Designing a minibinder for a Bacillaceae HD domain-containing protein

The target is an HD domain-containing protein from Bacillaceae.

Target sequence: MANEQVLTAQQVIDKAREYLSAEHIQFIERAYEYAENAHKEQYRKSGEPYIIHPIQVAGILVDLEMDPSTIAGGFLHDVVEDTDVTLQDLKRAF

Starting binder: ESEAEREERLVRRLRRYLAGESTEDIEREAESVGRWLVRAQRSGDLPRAMVDGMARFRRVLVAVVERMRQ

This is the structural model for those sequences.
């Protein structure tokens, strides 16, 4: 077991599966995959991949049992601010 | 359950989950979500449920910070 519990996207999605439908999980998975690709090659000052941050946020939202649109928002909220992706790009994708 | 009661329950749960996090880090996340909300609300390009859910999340983060400072 890791000394620091770093959530994986799979762990977040598995927890969401306990209370969300398969269709909602597919939506959340699309949001994660979009965010992971958008943050590819980005790192925080600590040296860790930036995608870890959106995963943590989504994990919090799943722990609070939020709706799938909100969980997707958690994965995606920094995409516009921290990458070249625009809100219109997200609209086309979602 | 009323909206206020649900939000209070969410604040209690999130405070426990974020135990050990600095108030500065939690505030920074709330500010990041807030900046996103301004853009998302102005554009109207994203689903309403997503915007509303993230707005609630921001309010809960702010409430956690306020309680940690008191």
């Amino acid at each position: 077991m890791a000394n620091e519990q770093v959530l994986t996207a799979q762990q977040v999605i598995d927890k969401a599966r306990e209370y969300l439908s398969a269709e909602h999980i597919q939506f959340i998975e699309r949001a994660y995959e979009y965010a992971e690709n958008a943050h590819k090659e980005q790192y925080r000052k600590s040296g860790e991949p930036y995608i870890i941050h959106p995963i943590q946020v989504a994990g919090i939202l799943v722990d609070l049992e939020m709706d799938p649109s909100t969980i997707a928002g958690g994965f995606l909220h920094d995409v516009v601010e921290d990458t070249d992706v625009t809100l219109q790009d997200l609209k086309r994708a979602f | 359950e009323s909206e206020a009661e649900r939000e209070e329950r969410l604040v209690r749960r999130l405070r426990r989950y974020l135990a050990g996090e600095s108030t500065e880090d939690i505030e920074r996340e709330a500010e990041s979500v807030g900046r996103w909300l301004v853009r998302a609300q102005r554009s109207g390009d994203l689903p309403r449920a997503m915007v509303d859910g993230m707005a609630r999340f921001r309010r809960v983060l702010v409430a956690v910070v306020e309680r940690m400072r008191q």

All structures and outcomes here come from comparing computer predictions of the interface, and none is measured.

Q: What does Leu18Ile do in the binder's first helix?

A: The design ranks lower than the start, which remains the current lead. Leu18 only grazes target Ile60, and isoleucine, branching closer to the backbone, keeps no steady contact. Binder Met50 and Met54 also lose packing on target Gly73 and Gly74, which may outweigh contacts gained elsewhere.

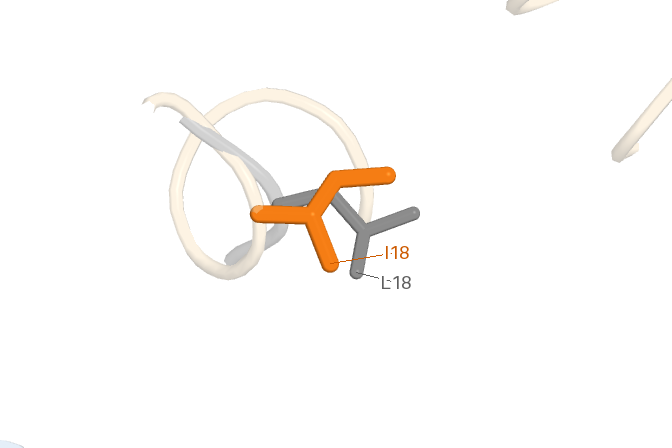
Leu18Ile, with the old side chain gray and the new one orange; target residues, blue in close-ups, are too distant to appear here. Dashes in these pictures mark polar contacts in a single prediction; only those that persist from model to model count as bonds in the text.

Q: What about Met54Gly, in the third helix?

A: It ranks far lower. Met54 lies against target Gly73, Gly74 and His77, and without it the binder cannot be placed reliably. Those glycines leave room on the target helix that a long nonpolar side chain probably needs to fill.

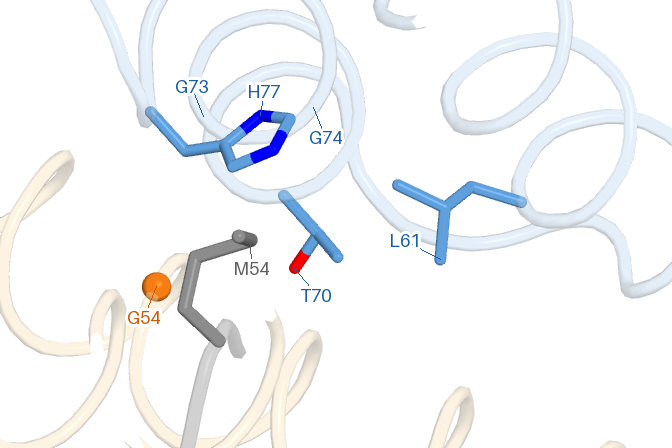
Met54Gly beside target Leu61, Thr70, Gly73, Gly74 and His77.

Q: How does Trp36Phe/Met50Tyr fare, across the second and third helices?

A: The pair ranks higher and becomes the current lead. The binder shifts, and position 36 moves from target His77 to the nonpolar Val80, Leu87 and Leu90. Position 50 trades target Ser69 and Gly73 for Phe27, Ala72 and Phe94, adding a hydrogen bond to the Phe27 backbone. Neither mutation can be credited alone.

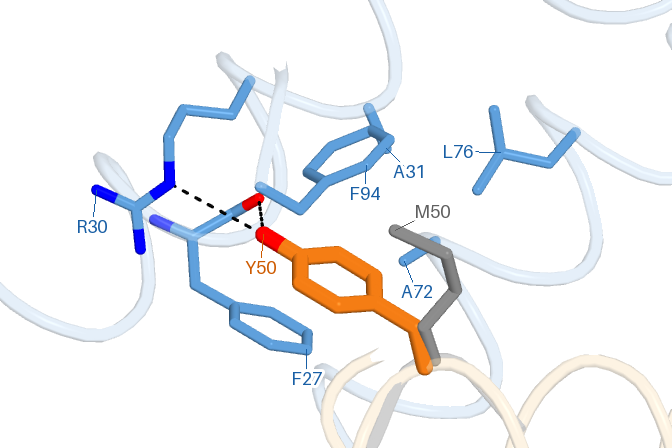
Met50Tyr with target Phe27, Ala72, Leu76 and Phe94.

Q: What follows from adding Tyr17Ser/Phe36Tyr?

A: This design ranks lower. In the first helix, Tyr17 hydrogen-bonds to target His53 and packs against it, Gln56, Val57 and Ile60, whereas serine merely brushes Asp63. As the binder shifts, Tyr36 leaves the nonpolar patch for target His77. Either loss of packing could be responsible.

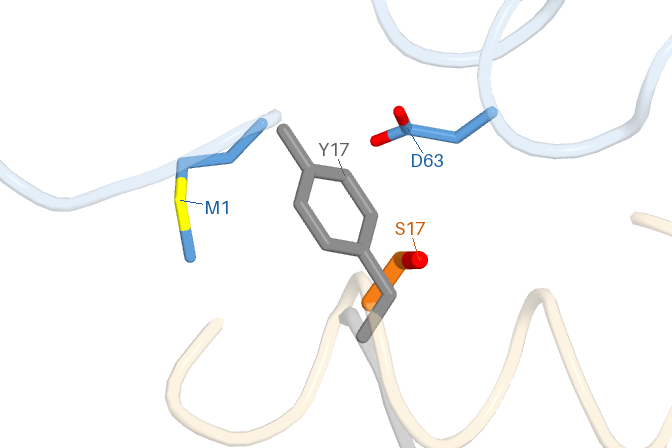
Tyr17Ser with target Met1 and Asp63.

Q: And Leu10Val/Gly53Asp, in the first and third helices?

A: The result ranks far lower, with no dependable binding arrangement. In the current lead, Leu10 rests on target Leu61 and Leu64, while Gly53 skims target Ser69, Thr70 and Gly73. Valine may fall short, or aspartate may force a charge into a tight space.

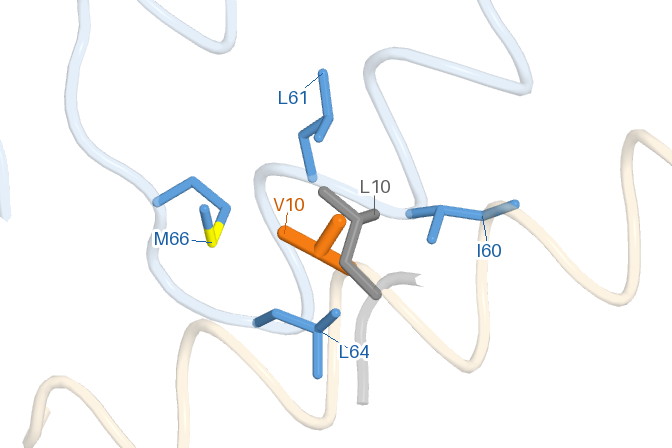
Leu10Val among target Ile60, Leu61, Leu64 and Met66.

Q: What happens with Tyr17Arg?

A: It ranks higher and is carried forward. Arginine gives up tyrosine's contacts to lie against target Asp63 and form a salt bridge with it. The binder shifts, bringing its Arg13 and Leu14 onto target Leu64 while its Arg6 and Arg9 lose contacts. The charge pairing plausibly helps, though the new seating may contribute too.

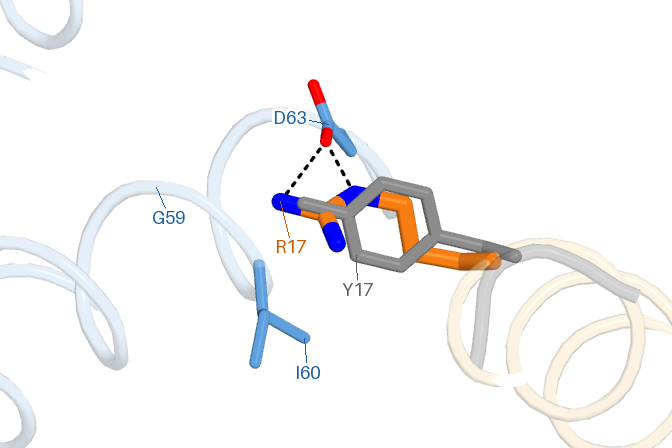
Tyr17Arg near target Gly59, Ile60 and Asp63.

Q: How does Gly53Leu do on its own?

A: The design ranks far lower, and no convincing complex emerges. Binder Gly53 sits just within reach of target Met66 and Thr70. Designs with a charged or a nonpolar replacement both falter, suggesting that there is little room here.

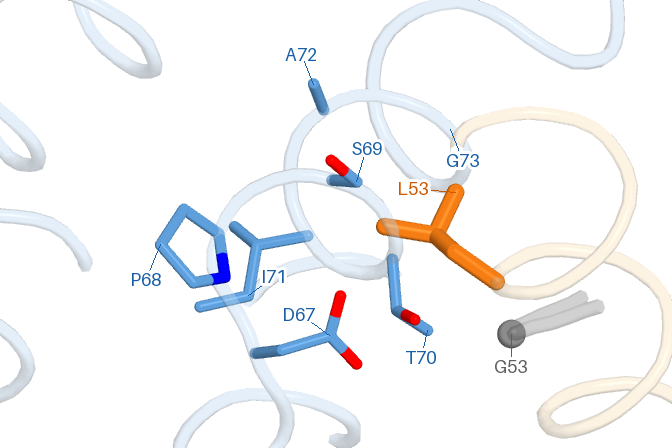
Gly53Leu beside the target stretch from Asp67 to Gly73.

Q: What is the effect of Arg17Ile?

A: It ranks far lower than the current lead. Isoleucine settles against target Ile60, and the salt bridge to Asp63 disappears. In this binder, the nonpolar contact appears to be a poor substitute for the charge pair.

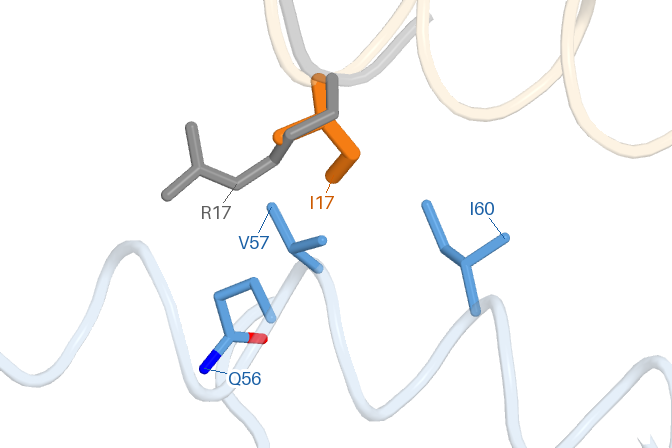
Arg17Ile with target Gln56, Val57 and Ile60.

Q: Next door, what does Leu18Met do?

A: This one ranks lower, so leucine stays. Both side chains rest against target Ile60, and the contacts do not explain the difference.

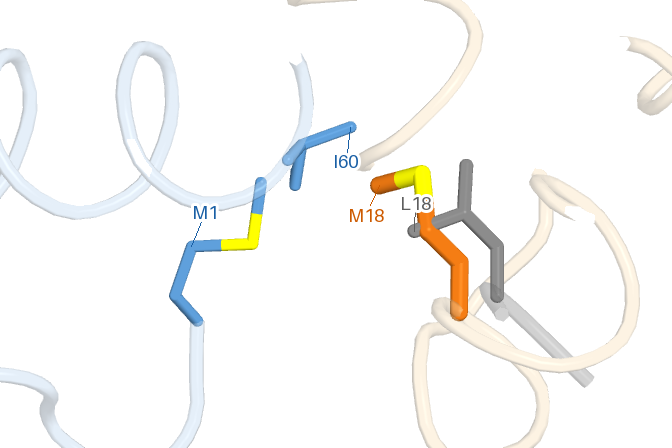
Leu18Met with target Met1 and Ile60.

Q: What if Tyr50Met restores the starting residue?

A: The design ranks far higher and takes over as the current lead. Methionine lets go of target Phe27 and Phe94, keeps Ser69 and Ala72, and adds Gly73. Salt bridges also form from binder Arg13 to target Glu65 and from binder Asp45 to target Lys91. A flexible chain may fit these small residues better than a ring does. Tyr50 shows that one member of a successful pair need not be worth keeping.

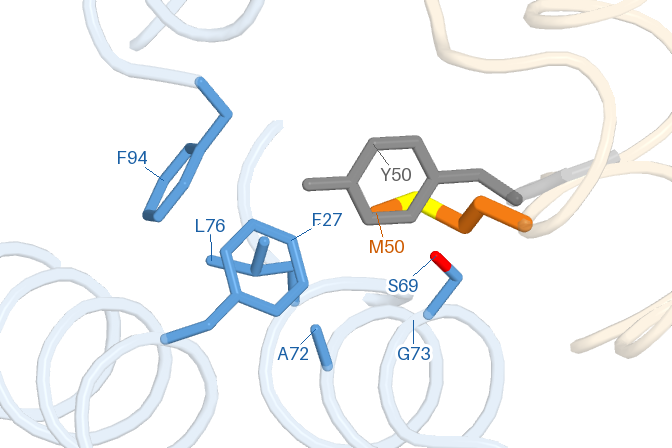
Tyr50Met among target Phe27, Ser69, Ala72, Gly73 and Phe94.

Q: Where does Ser32Tyr/Arg39Lys, in the second helix, land?

A: It ranks lower. Ser32 hydrogen-bonds to target Asp78, while the bulkier tyrosine only grazes His77 and Asp78. Lys39 preserves the salt bridge to target Glu81 but lacks arginine's packing, and binder Phe57 loses target Leu64. The missing hydrogen bond is a plausible cause, though it is not tested separately.

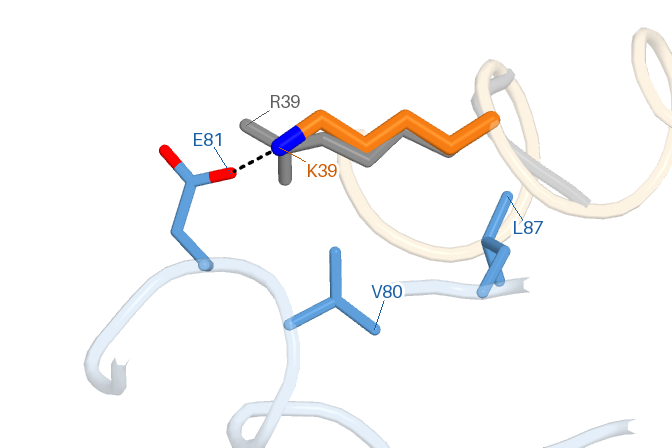
Arg39Lys with target Val80, Glu81 and Leu87.

Q: With Met50 in place, how does Arg17Ile fare?

A: The two designs rank about level, and Arg17 stays. Isoleucine now lies against target Asp63 and Leu64, which may offset the loss of salt bridges from binder positions 17 and 13. The same mutation is very costly alongside Tyr50, so its effect depends on the rest of the binder.

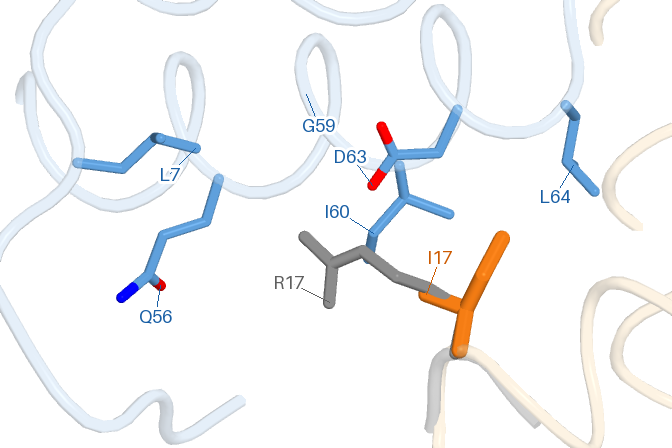
Arg17Ile with target Ile60, Asp63 and Leu64.

Q: What does Arg39Pro do?

A: The rank hardly moves, and the current lead is kept. Arginine's packing and salt bridge with target Glu81 give way to a glancing contact with Leu87. Proline often disturbs helices, yet seems tolerated here. Binder Arg35 also pairs with target Glu81, perhaps making this bridge dispensable.

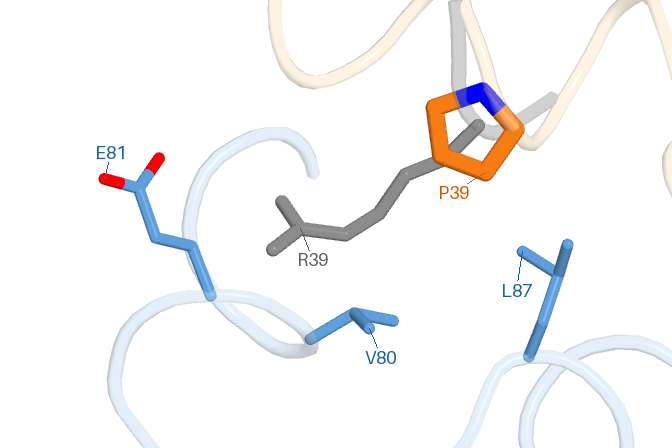
Arg39Pro beside target Val80, Glu81 and Leu87.

Q: How about Val33Tyr/Met54Asp, in the second and third helices?

A: This pair ranks far lower and leaves the binder's placement uncertain. Val33 only brushes target His77, whereas Met54 covers target Gly73, Gly74 and His77. Losing that nonpolar cover is a likely cause, as with Met54Gly, although the tyrosine may also crowd the interface.

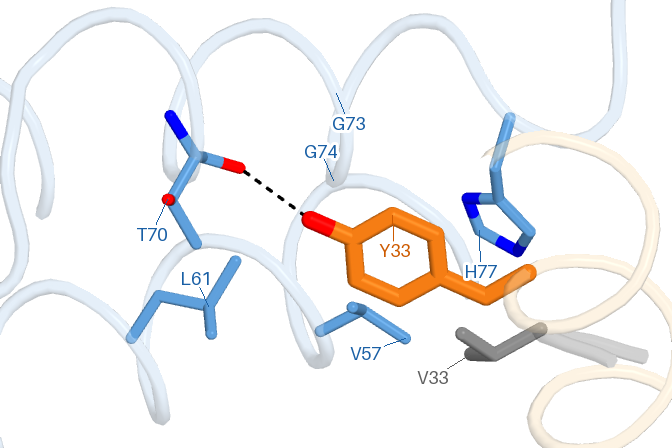
Val33Tyr with target Val57, Leu61, Gly73, Gly74 and His77.

Q: What comes of Met50Phe?

A: It ranks lower. The ring reaches target Phe27 and keeps Ala72 but gives up Ser69 and Gly73, while binder Phe57 loses target Leu64. Like tyrosine, phenylalanine seems to follow this helix surface less well than methionine.

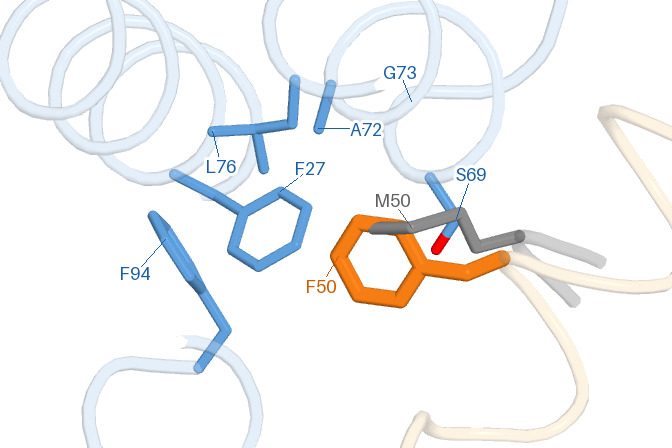
Met50Phe among target Phe27, Ser69, Ala72 and Gly73.

Q: What is the outcome of Phe36Gln/Met50Thr?

A: The design ranks far lower. Gln36 keeps the packing on target His77, adding a hydrogen bond to its backbone and contact with Val80. The short Thr50, however, only skims target Phe27 and Ser69. The binder shifts, and its Arg13 loses its links to target Asp63 and Glu65. Lost methionine packing may be the cause, but either mutation could contribute.

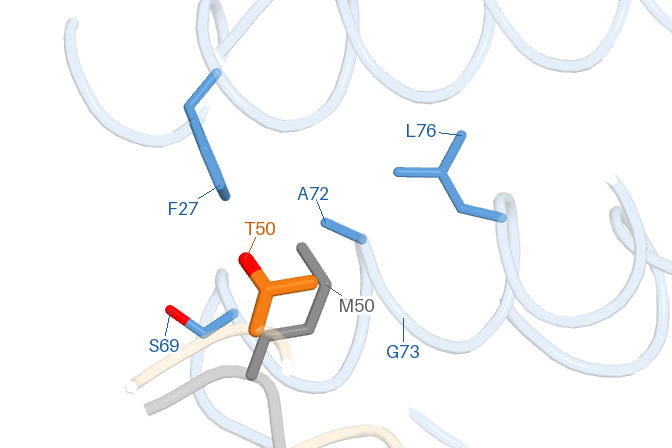
Met50Thr with target Phe27, Ser69, Ala72 and Gly73.

The best design overall carries Tyr17Arg/Trp36Phe and ranks far higher than the start, with a confidently predicted interface.

Final binder: ESEAEREERLVRRLRRRLAGESTEDIEREAESVGRFLVRAQRSGDLPRAMVDGMARFRRVLVAVVERMRQ

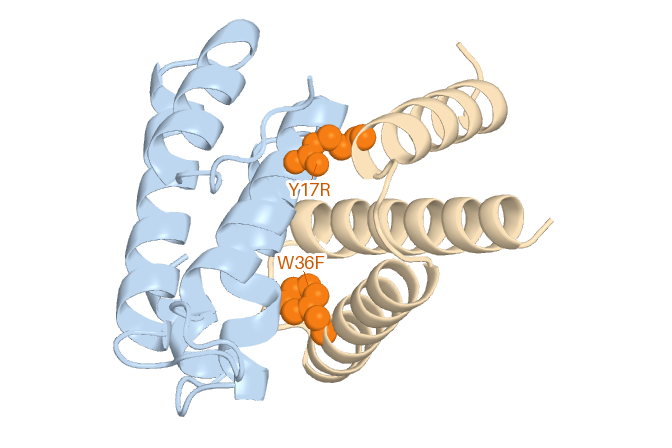
The final complex, with the target pale blue, the binder pale orange and the Tyr17Arg/Trp36Phe side chains as orange spheres.

The predictions favor a nonpolar center on the binder's third helix. Flexible Met50 and Met54 cover the target's small residues around Gly73, and binder Phe57 meets target Val57, Ile60, Leu61 and Leu64. From the first helix, leucines 10, 14 and 18 extend this packing over target Ile60, Leu64 and Met66. Binder Phe36 rests on target His77, although its own contribution is never isolated.

Around that center, the favored design supplies polar partners: Arg17 and Arg13 for target Asp63 and Glu65, Glu29 for target His53 and His77, Ser32 for target Asp78, Arg35 for target Glu81, and Asp45 for target Lys91. Some salt bridges look optional, since binder position 39 tolerates proline and position 17 accepts isoleucine when Met50 is present. The predictions disfavor enlarging binder Gly53, stripping away Met54, putting a ring in place of Met50, or exchanging Leu18 even for isoleucine or methionine.